Engineer: The target is a bacterial ferredoxin: MEIKPGTEAGDILRSLGHTNLQRHIFLCCDQTKDKCCSRQKSNEAWEYLKRRLNETGLAKDGRVFRTKANCLRVCTDGPIAVVYPDNVWYRSCDEAVLEKIIQEHLIKGIPVKEYRID

The starting design is an 88-residue minibinder: SLDLDLDQYDLDEDHKEDYRIMMALYKAGKASAKLVLLTMAALMPGDLTAEAFEEMQALAADPNMSPEEKVEKAKEMLEQALEEEKNS

Where do they meet?

Analyst: The binder's first helix lies against target helix residues A9, I12, L13 and W46 and the strand from F65 to K68. Its second and third helices cover target H24, F26 and Y84, and the loop between them meets target N70. All structures and binding outcomes here are computed predictions, not measurements.

Engineer: Binder D14 hydrogen-bonds to target W46 and forms salt bridges with K50 and K68, while binder K30 contacts target L16, G17 and L21. Would D14P/K30E leave binding unaffected?

Analyst: No, predicted binding drops. P14 has no stable contact, and E30 only grazes target T19 and L21. Lost charge pairing, proline in a helix or the charge reversal could each be responsible.

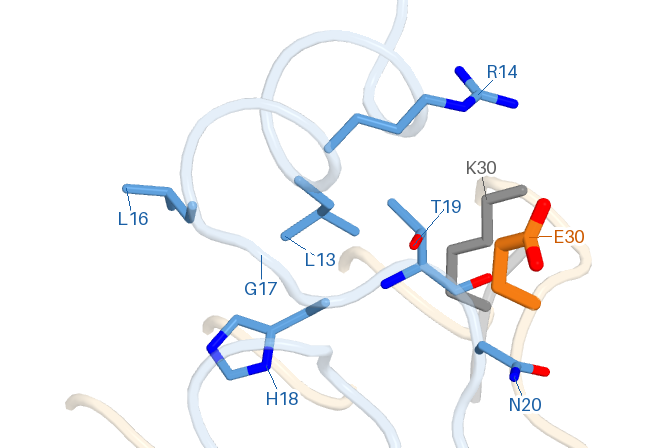
K30E is shown near target L16, G17 and T19, with the old side chain gray, the new one orange and target residues blue. Dashes in these pictures mark polar contacts in a single prediction; the text goes by what most predictions agree on, which may be fewer bonds.

Engineer: K30 rests against target L16 and hydrogen-bonds to the G17 backbone. Does K30N retain less affinity than the start?

Analyst: Yes, far less is predicted. The mutant has no reliable pose to interpret, though asparagine may be too short to replace lysine's contacts.

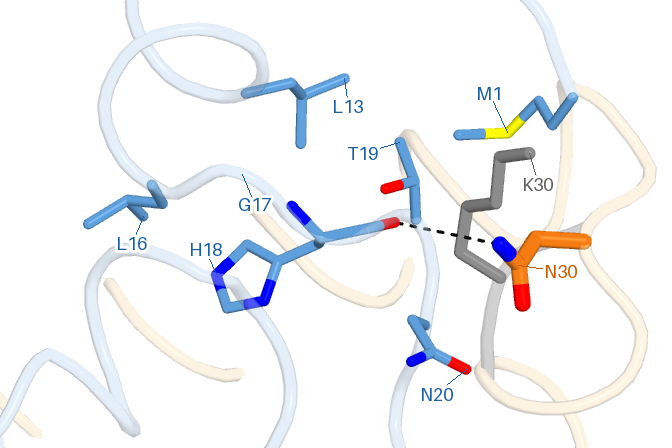
K30N is shown near target L16, G17 and N20.

Engineer: Binder H15 hydrogen-bonds to the target's K68 backbone, and Q57 to target Y84. How should H15Q/Q57E rank?

Analyst: Above the start in predicted binding, so it becomes the baseline. Both bonds persist, and Q15 adds one to target N70, as do the backbones of binder A42 and L43. Better engagement of N70 plausibly helps, but neither substitution can be credited alone.

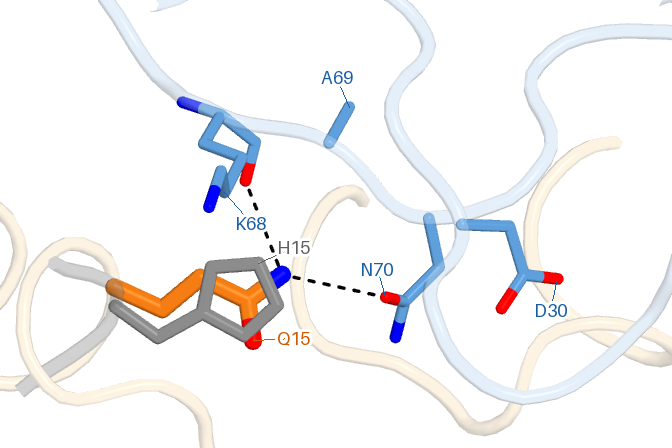
H15Q is shown with target K68, A69 and N70.

Engineer: Binder loop residue T49 sits against target N70 and C71. Would T49Q leave binding unchanged?

Analyst: No, it is predicted to weaken. Q49 keeps C71 but loses N70, suggesting that compact threonine fits this loop better.

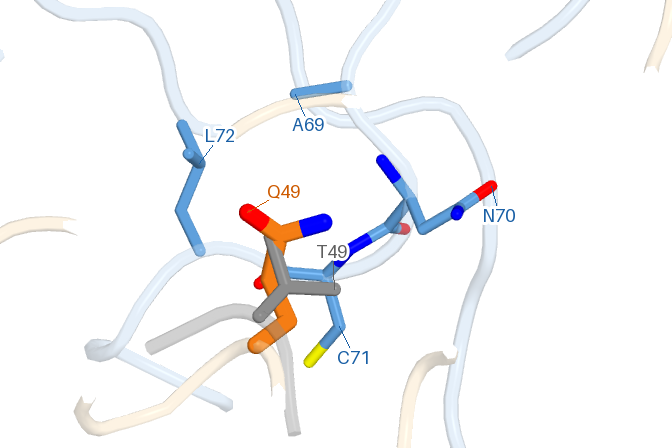
T49Q is shown with target N70, C71 and L72.

Engineer: In the first helix, D18 touches target F65 and pairs with R66, while the binder's M44 backbone bonds to target N70. Does D18E/M44L retain less affinity than the baseline?

Analyst: Yes, far less in the model. L44 keeps the backbone bond, but E18 leaves both partners for target W46. The extra methylene probably misplaces the carboxylate, although M44L may contribute.

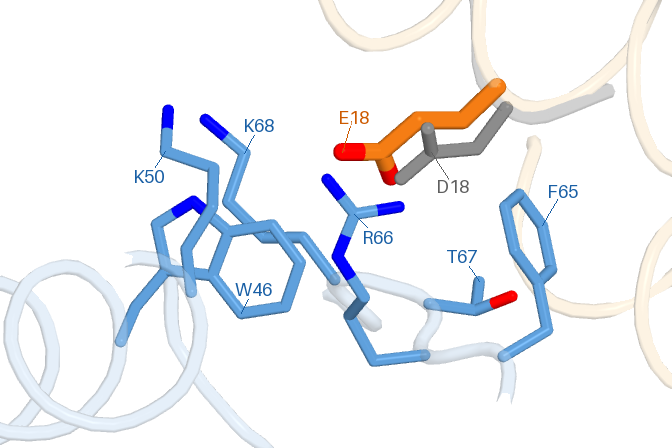
D18E is shown among target W46, F65 and R66.

Engineer: Binder L25 lies against target L13 and L16, and binder L38 against target F26 and Y84. Where does L25D/L38Y rank?

Analyst: Below the baseline in predicted binding. The pose shifts, with D25 now at target F65 and Y38 keeping its aromatic neighbours. A charge in a hydrophobic patch is a likely cost, and tyrosine's bulk may be another.

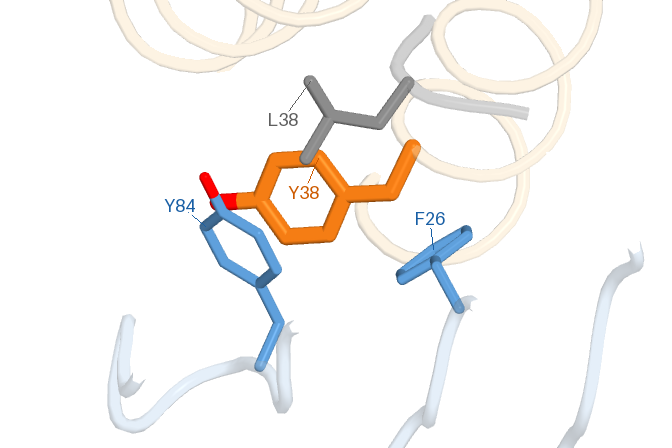
L38Y is shown beside target F26 and Y84.

Engineer: Binder I21 contacts target A9, I12 and F65, and M44 has its backbone bond to target N70. Would I21M/M44Q leave binding unaffected?

Analyst: Yes, essentially, by the prediction. All those contacts survive. Methionine seems an adequate hydrophobic replacement, and a backbone bond need not depend on the side chain.

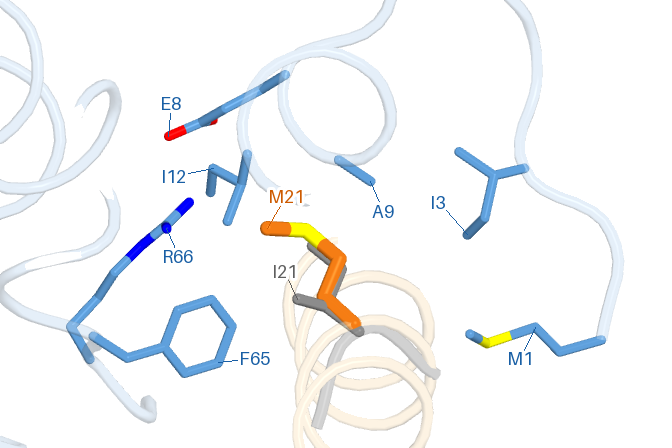
I21M is shown with target A9, I12 and F65.

Engineer: K34, in the binder's second helix, leans on target Y84. Does K34M lose affinity?

Analyst: No, predicted affinity is about the same. M34 touches target P85 instead, apparently an even trade. Neither this mutant nor the previous one is kept.

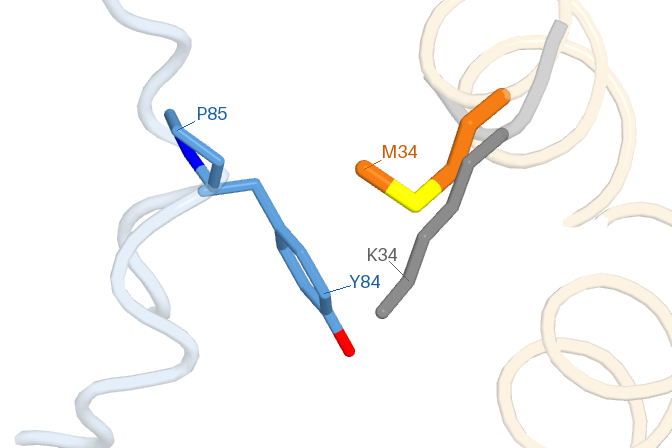
K34M is shown near target Y84 and P85.

Engineer: Binder loop residue G46 only brushes target D30, N70 and C71. How does G46E rank?

Analyst: Level with the baseline in the model, so glycine stays. E46 hydrogen-bonds to target T32 and contacts C71 and R73, while binder T49 trades target C71 for L72. The cost of desolvating glutamate may offset the added contacts.

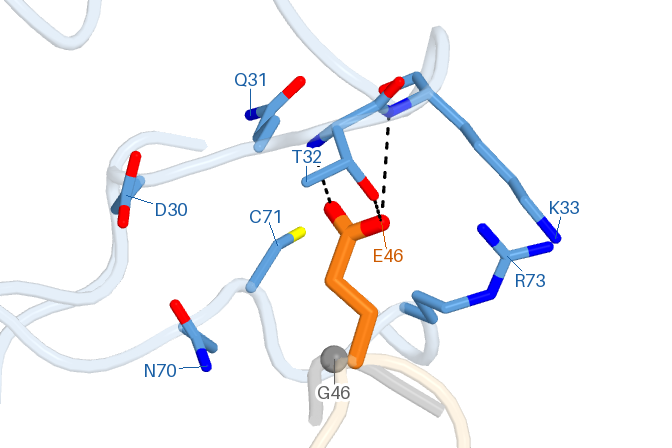
G46E is shown with target T32, C71 and R73.

Engineer: I21A/T49Q changes the binder's contact with target A9, I12 and F65 and its contact with N70 and C71. Is binding unaffected?

Analyst: No, it is expected to fall. A21 reaches only F65, while Q49 keeps both neighbours and bonds to the N70 backbone. Lost hydrophobic packing may matter, but T49Q is already unfavorable alone, so alanine's share is unclear.

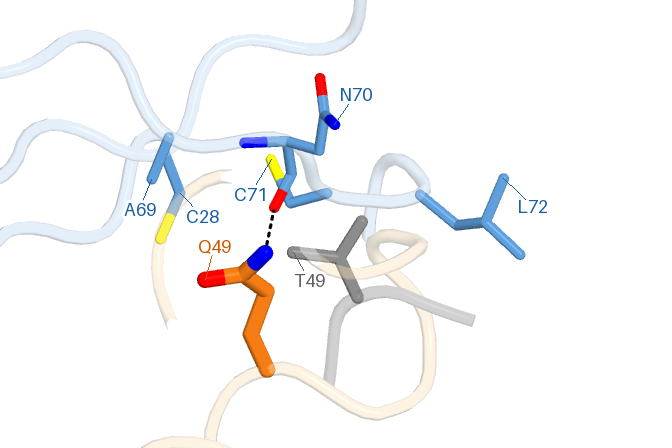
T49Q is shown beside target A69, N70 and C71.

Engineer: K34E reverses the binder's charge beside target Y84. Does it retain less affinity?

Analyst: No, computed affinity is about equal, and the baseline stands. E34 makes no lasting contact, which suggests that lysine's touch on Y84 contributes little here.

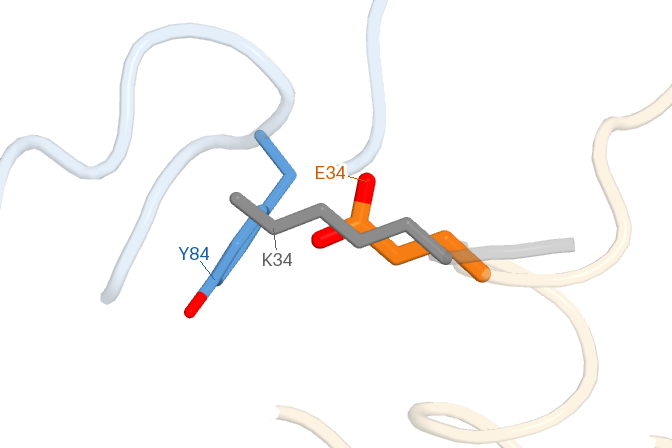
K34E is shown near target Y84.

Engineer: Binder D14 bonds to target W46 and K50 but lies near acidic E47, and binder E17 sits near the like charge of target E8. How does D14A/E17K rank?

Analyst: Below the baseline, as modelled. K17 gains a salt bridge to E8, but A14 loses its hold on the target. Aspartate's interactions probably outweigh the new pair, though the two effects are not separated.

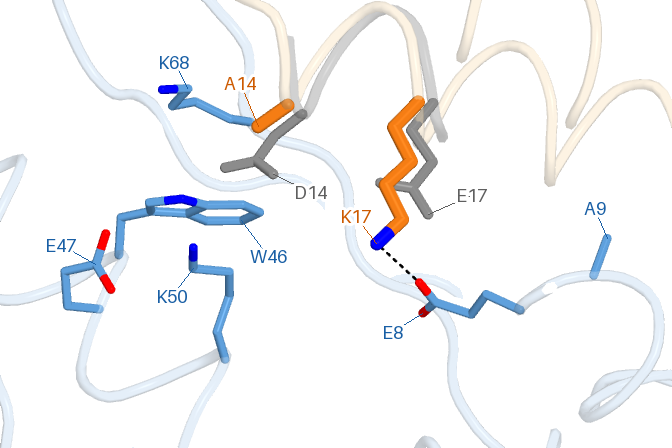
D14A/E17K is shown with target E8, W46, E47 and K50.

Engineer: Binder loop residue D47 forms a salt bridge with target K33. Would D47G leave binding unaffected?

Analyst: No, predicted binding rises, and D47G joins the baseline. The salt bridge goes, but G47 makes a backbone-to-backbone hydrogen bond with target N70. Glycine's flexibility may let the loop settle there. Elsewhere, binder K30 gains bonds to target L16 and N20, and binder L35 reaches target F26.

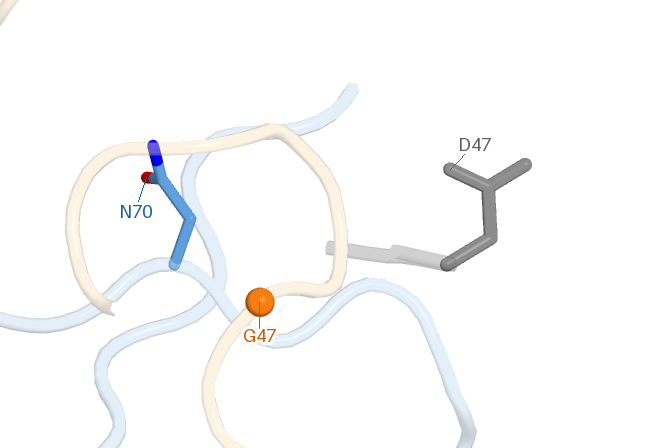
D47G is shown near target N70, with the old binder laid onto the new pose.

Engineer: L35, in the second helix, covers target H24 and F26. Does L35S retain less affinity than this baseline?

Analyst: Yes, less is predicted. S35 scarcely reaches target L21 and H24, and binder M22 loses H24. Serine is probably too small and polar for this surface.

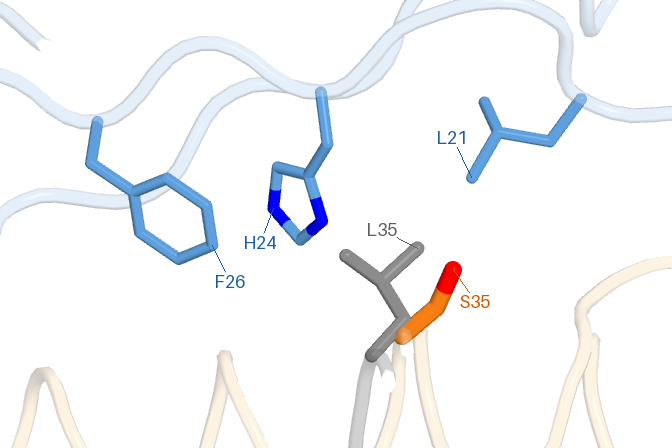
L35S is shown with target L21, H24 and F26.

Engineer: K34Q/L35S changes that same leucine along with K34, which now has no consistent target contact. Where does it rank?

Analyst: Below the baseline in predicted binding. Q34 finds no steady partner, and S35 again only skims the target. The missing leucine could account for a drop, though Q34 may share in it.

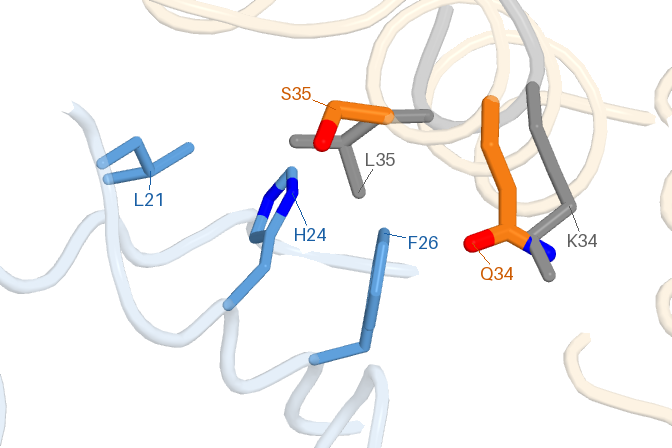
K34Q/L35S is shown near target L21, H24 and F26.

Engineer: Would K34Q alone, replacing just that unengaged lysine, leave binding unchanged?

Analyst: No, modelled binding drops. Q34 grazes target Y84, while binder K30 loses target N20 and binder L35 loses target F26. Since methionine and glutamate are tolerated on the earlier baseline, position 34's own contacts do not explain this.

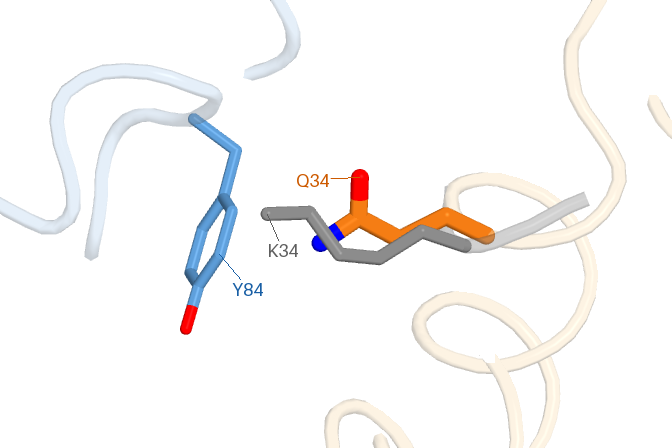
K34Q is shown near target Y84.

Engineer: Q80, in the binder's fourth helix, has no stable contact with the target. Does Q80K retain less affinity?

Analyst: Yes, by the prediction. K80 makes no stable contact either. Binder K30 loses its bond to target N20 and binder A50 gains target W89, but nothing clearly links those changes to the substitution.

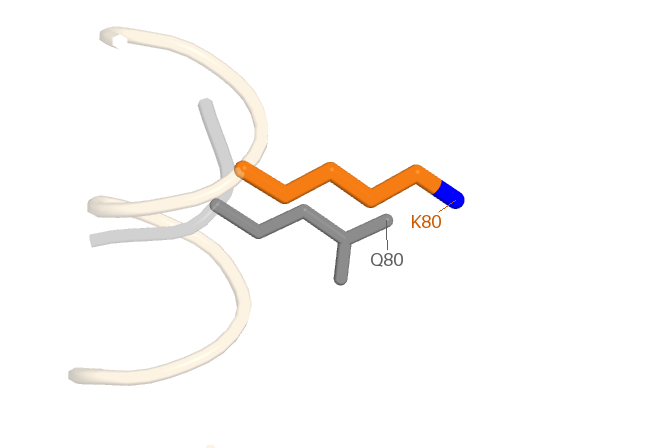
Q80K is shown with no target residue close enough to draw.

Engineer: Which design is best overall?

Analyst: H15Q/D47G/Q57E, which has a confidently modelled interface and is predicted to bind far better than the start: SLDLDLDQYDLDEDQKEDYRIMMALYKAGKASAKLVLLTMAALMPGGLTAEAFEEMEALAADPNMSPEEKVEKAKEMLEQALEEEKNS

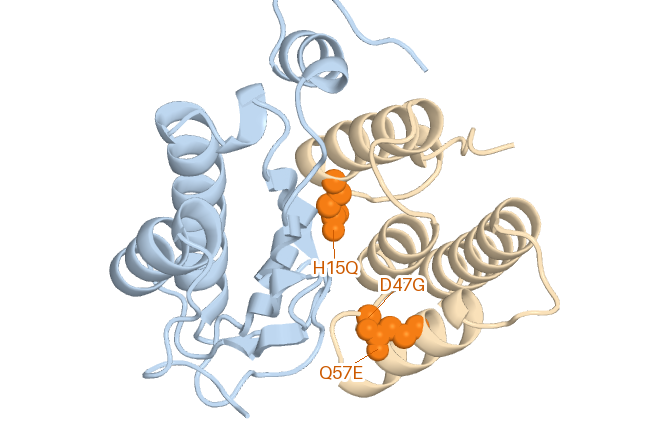
The final complex is shown with the target pale blue, the binder pale orange and side chains that differ from the start as orange spheres.

Engineer: What does this target want from a binder?

Analyst: The predictions favor a hydrophobic core with precisely placed polar contacts around it. Binder I21, M22 and L25 cover target A9, I12, L16, H24 and F65. Binder L35, L38, L48 and F53 cover the strand surface around target F26, Y84 and W89. Sizeable nonpolar side chains suit these positions, with methionine apparently acceptable at 21.

Both gains coincide with more hydrogen bonds to target N70, which ends up engaged by binder Q15 and the backbones of A42, L43, G47 and L48. The predictions favor glycine at 47 and threonine over glutamine at 49. They also favor keeping binder D14 for target W46 and K50, binder D18 for target R66, the long K30 near target L16 and N20, and a hydrogen-bonding residue at 57 for target Y84.

They disfavor asparagine at 30 and serine at 35. On the weaker evidence of paired substitutions, they also disfavor removing the acid at 14, lengthening it at 18 or adding one at 25. An extra contact does not guarantee better predicted binding, and a position without contacts is not always free to change.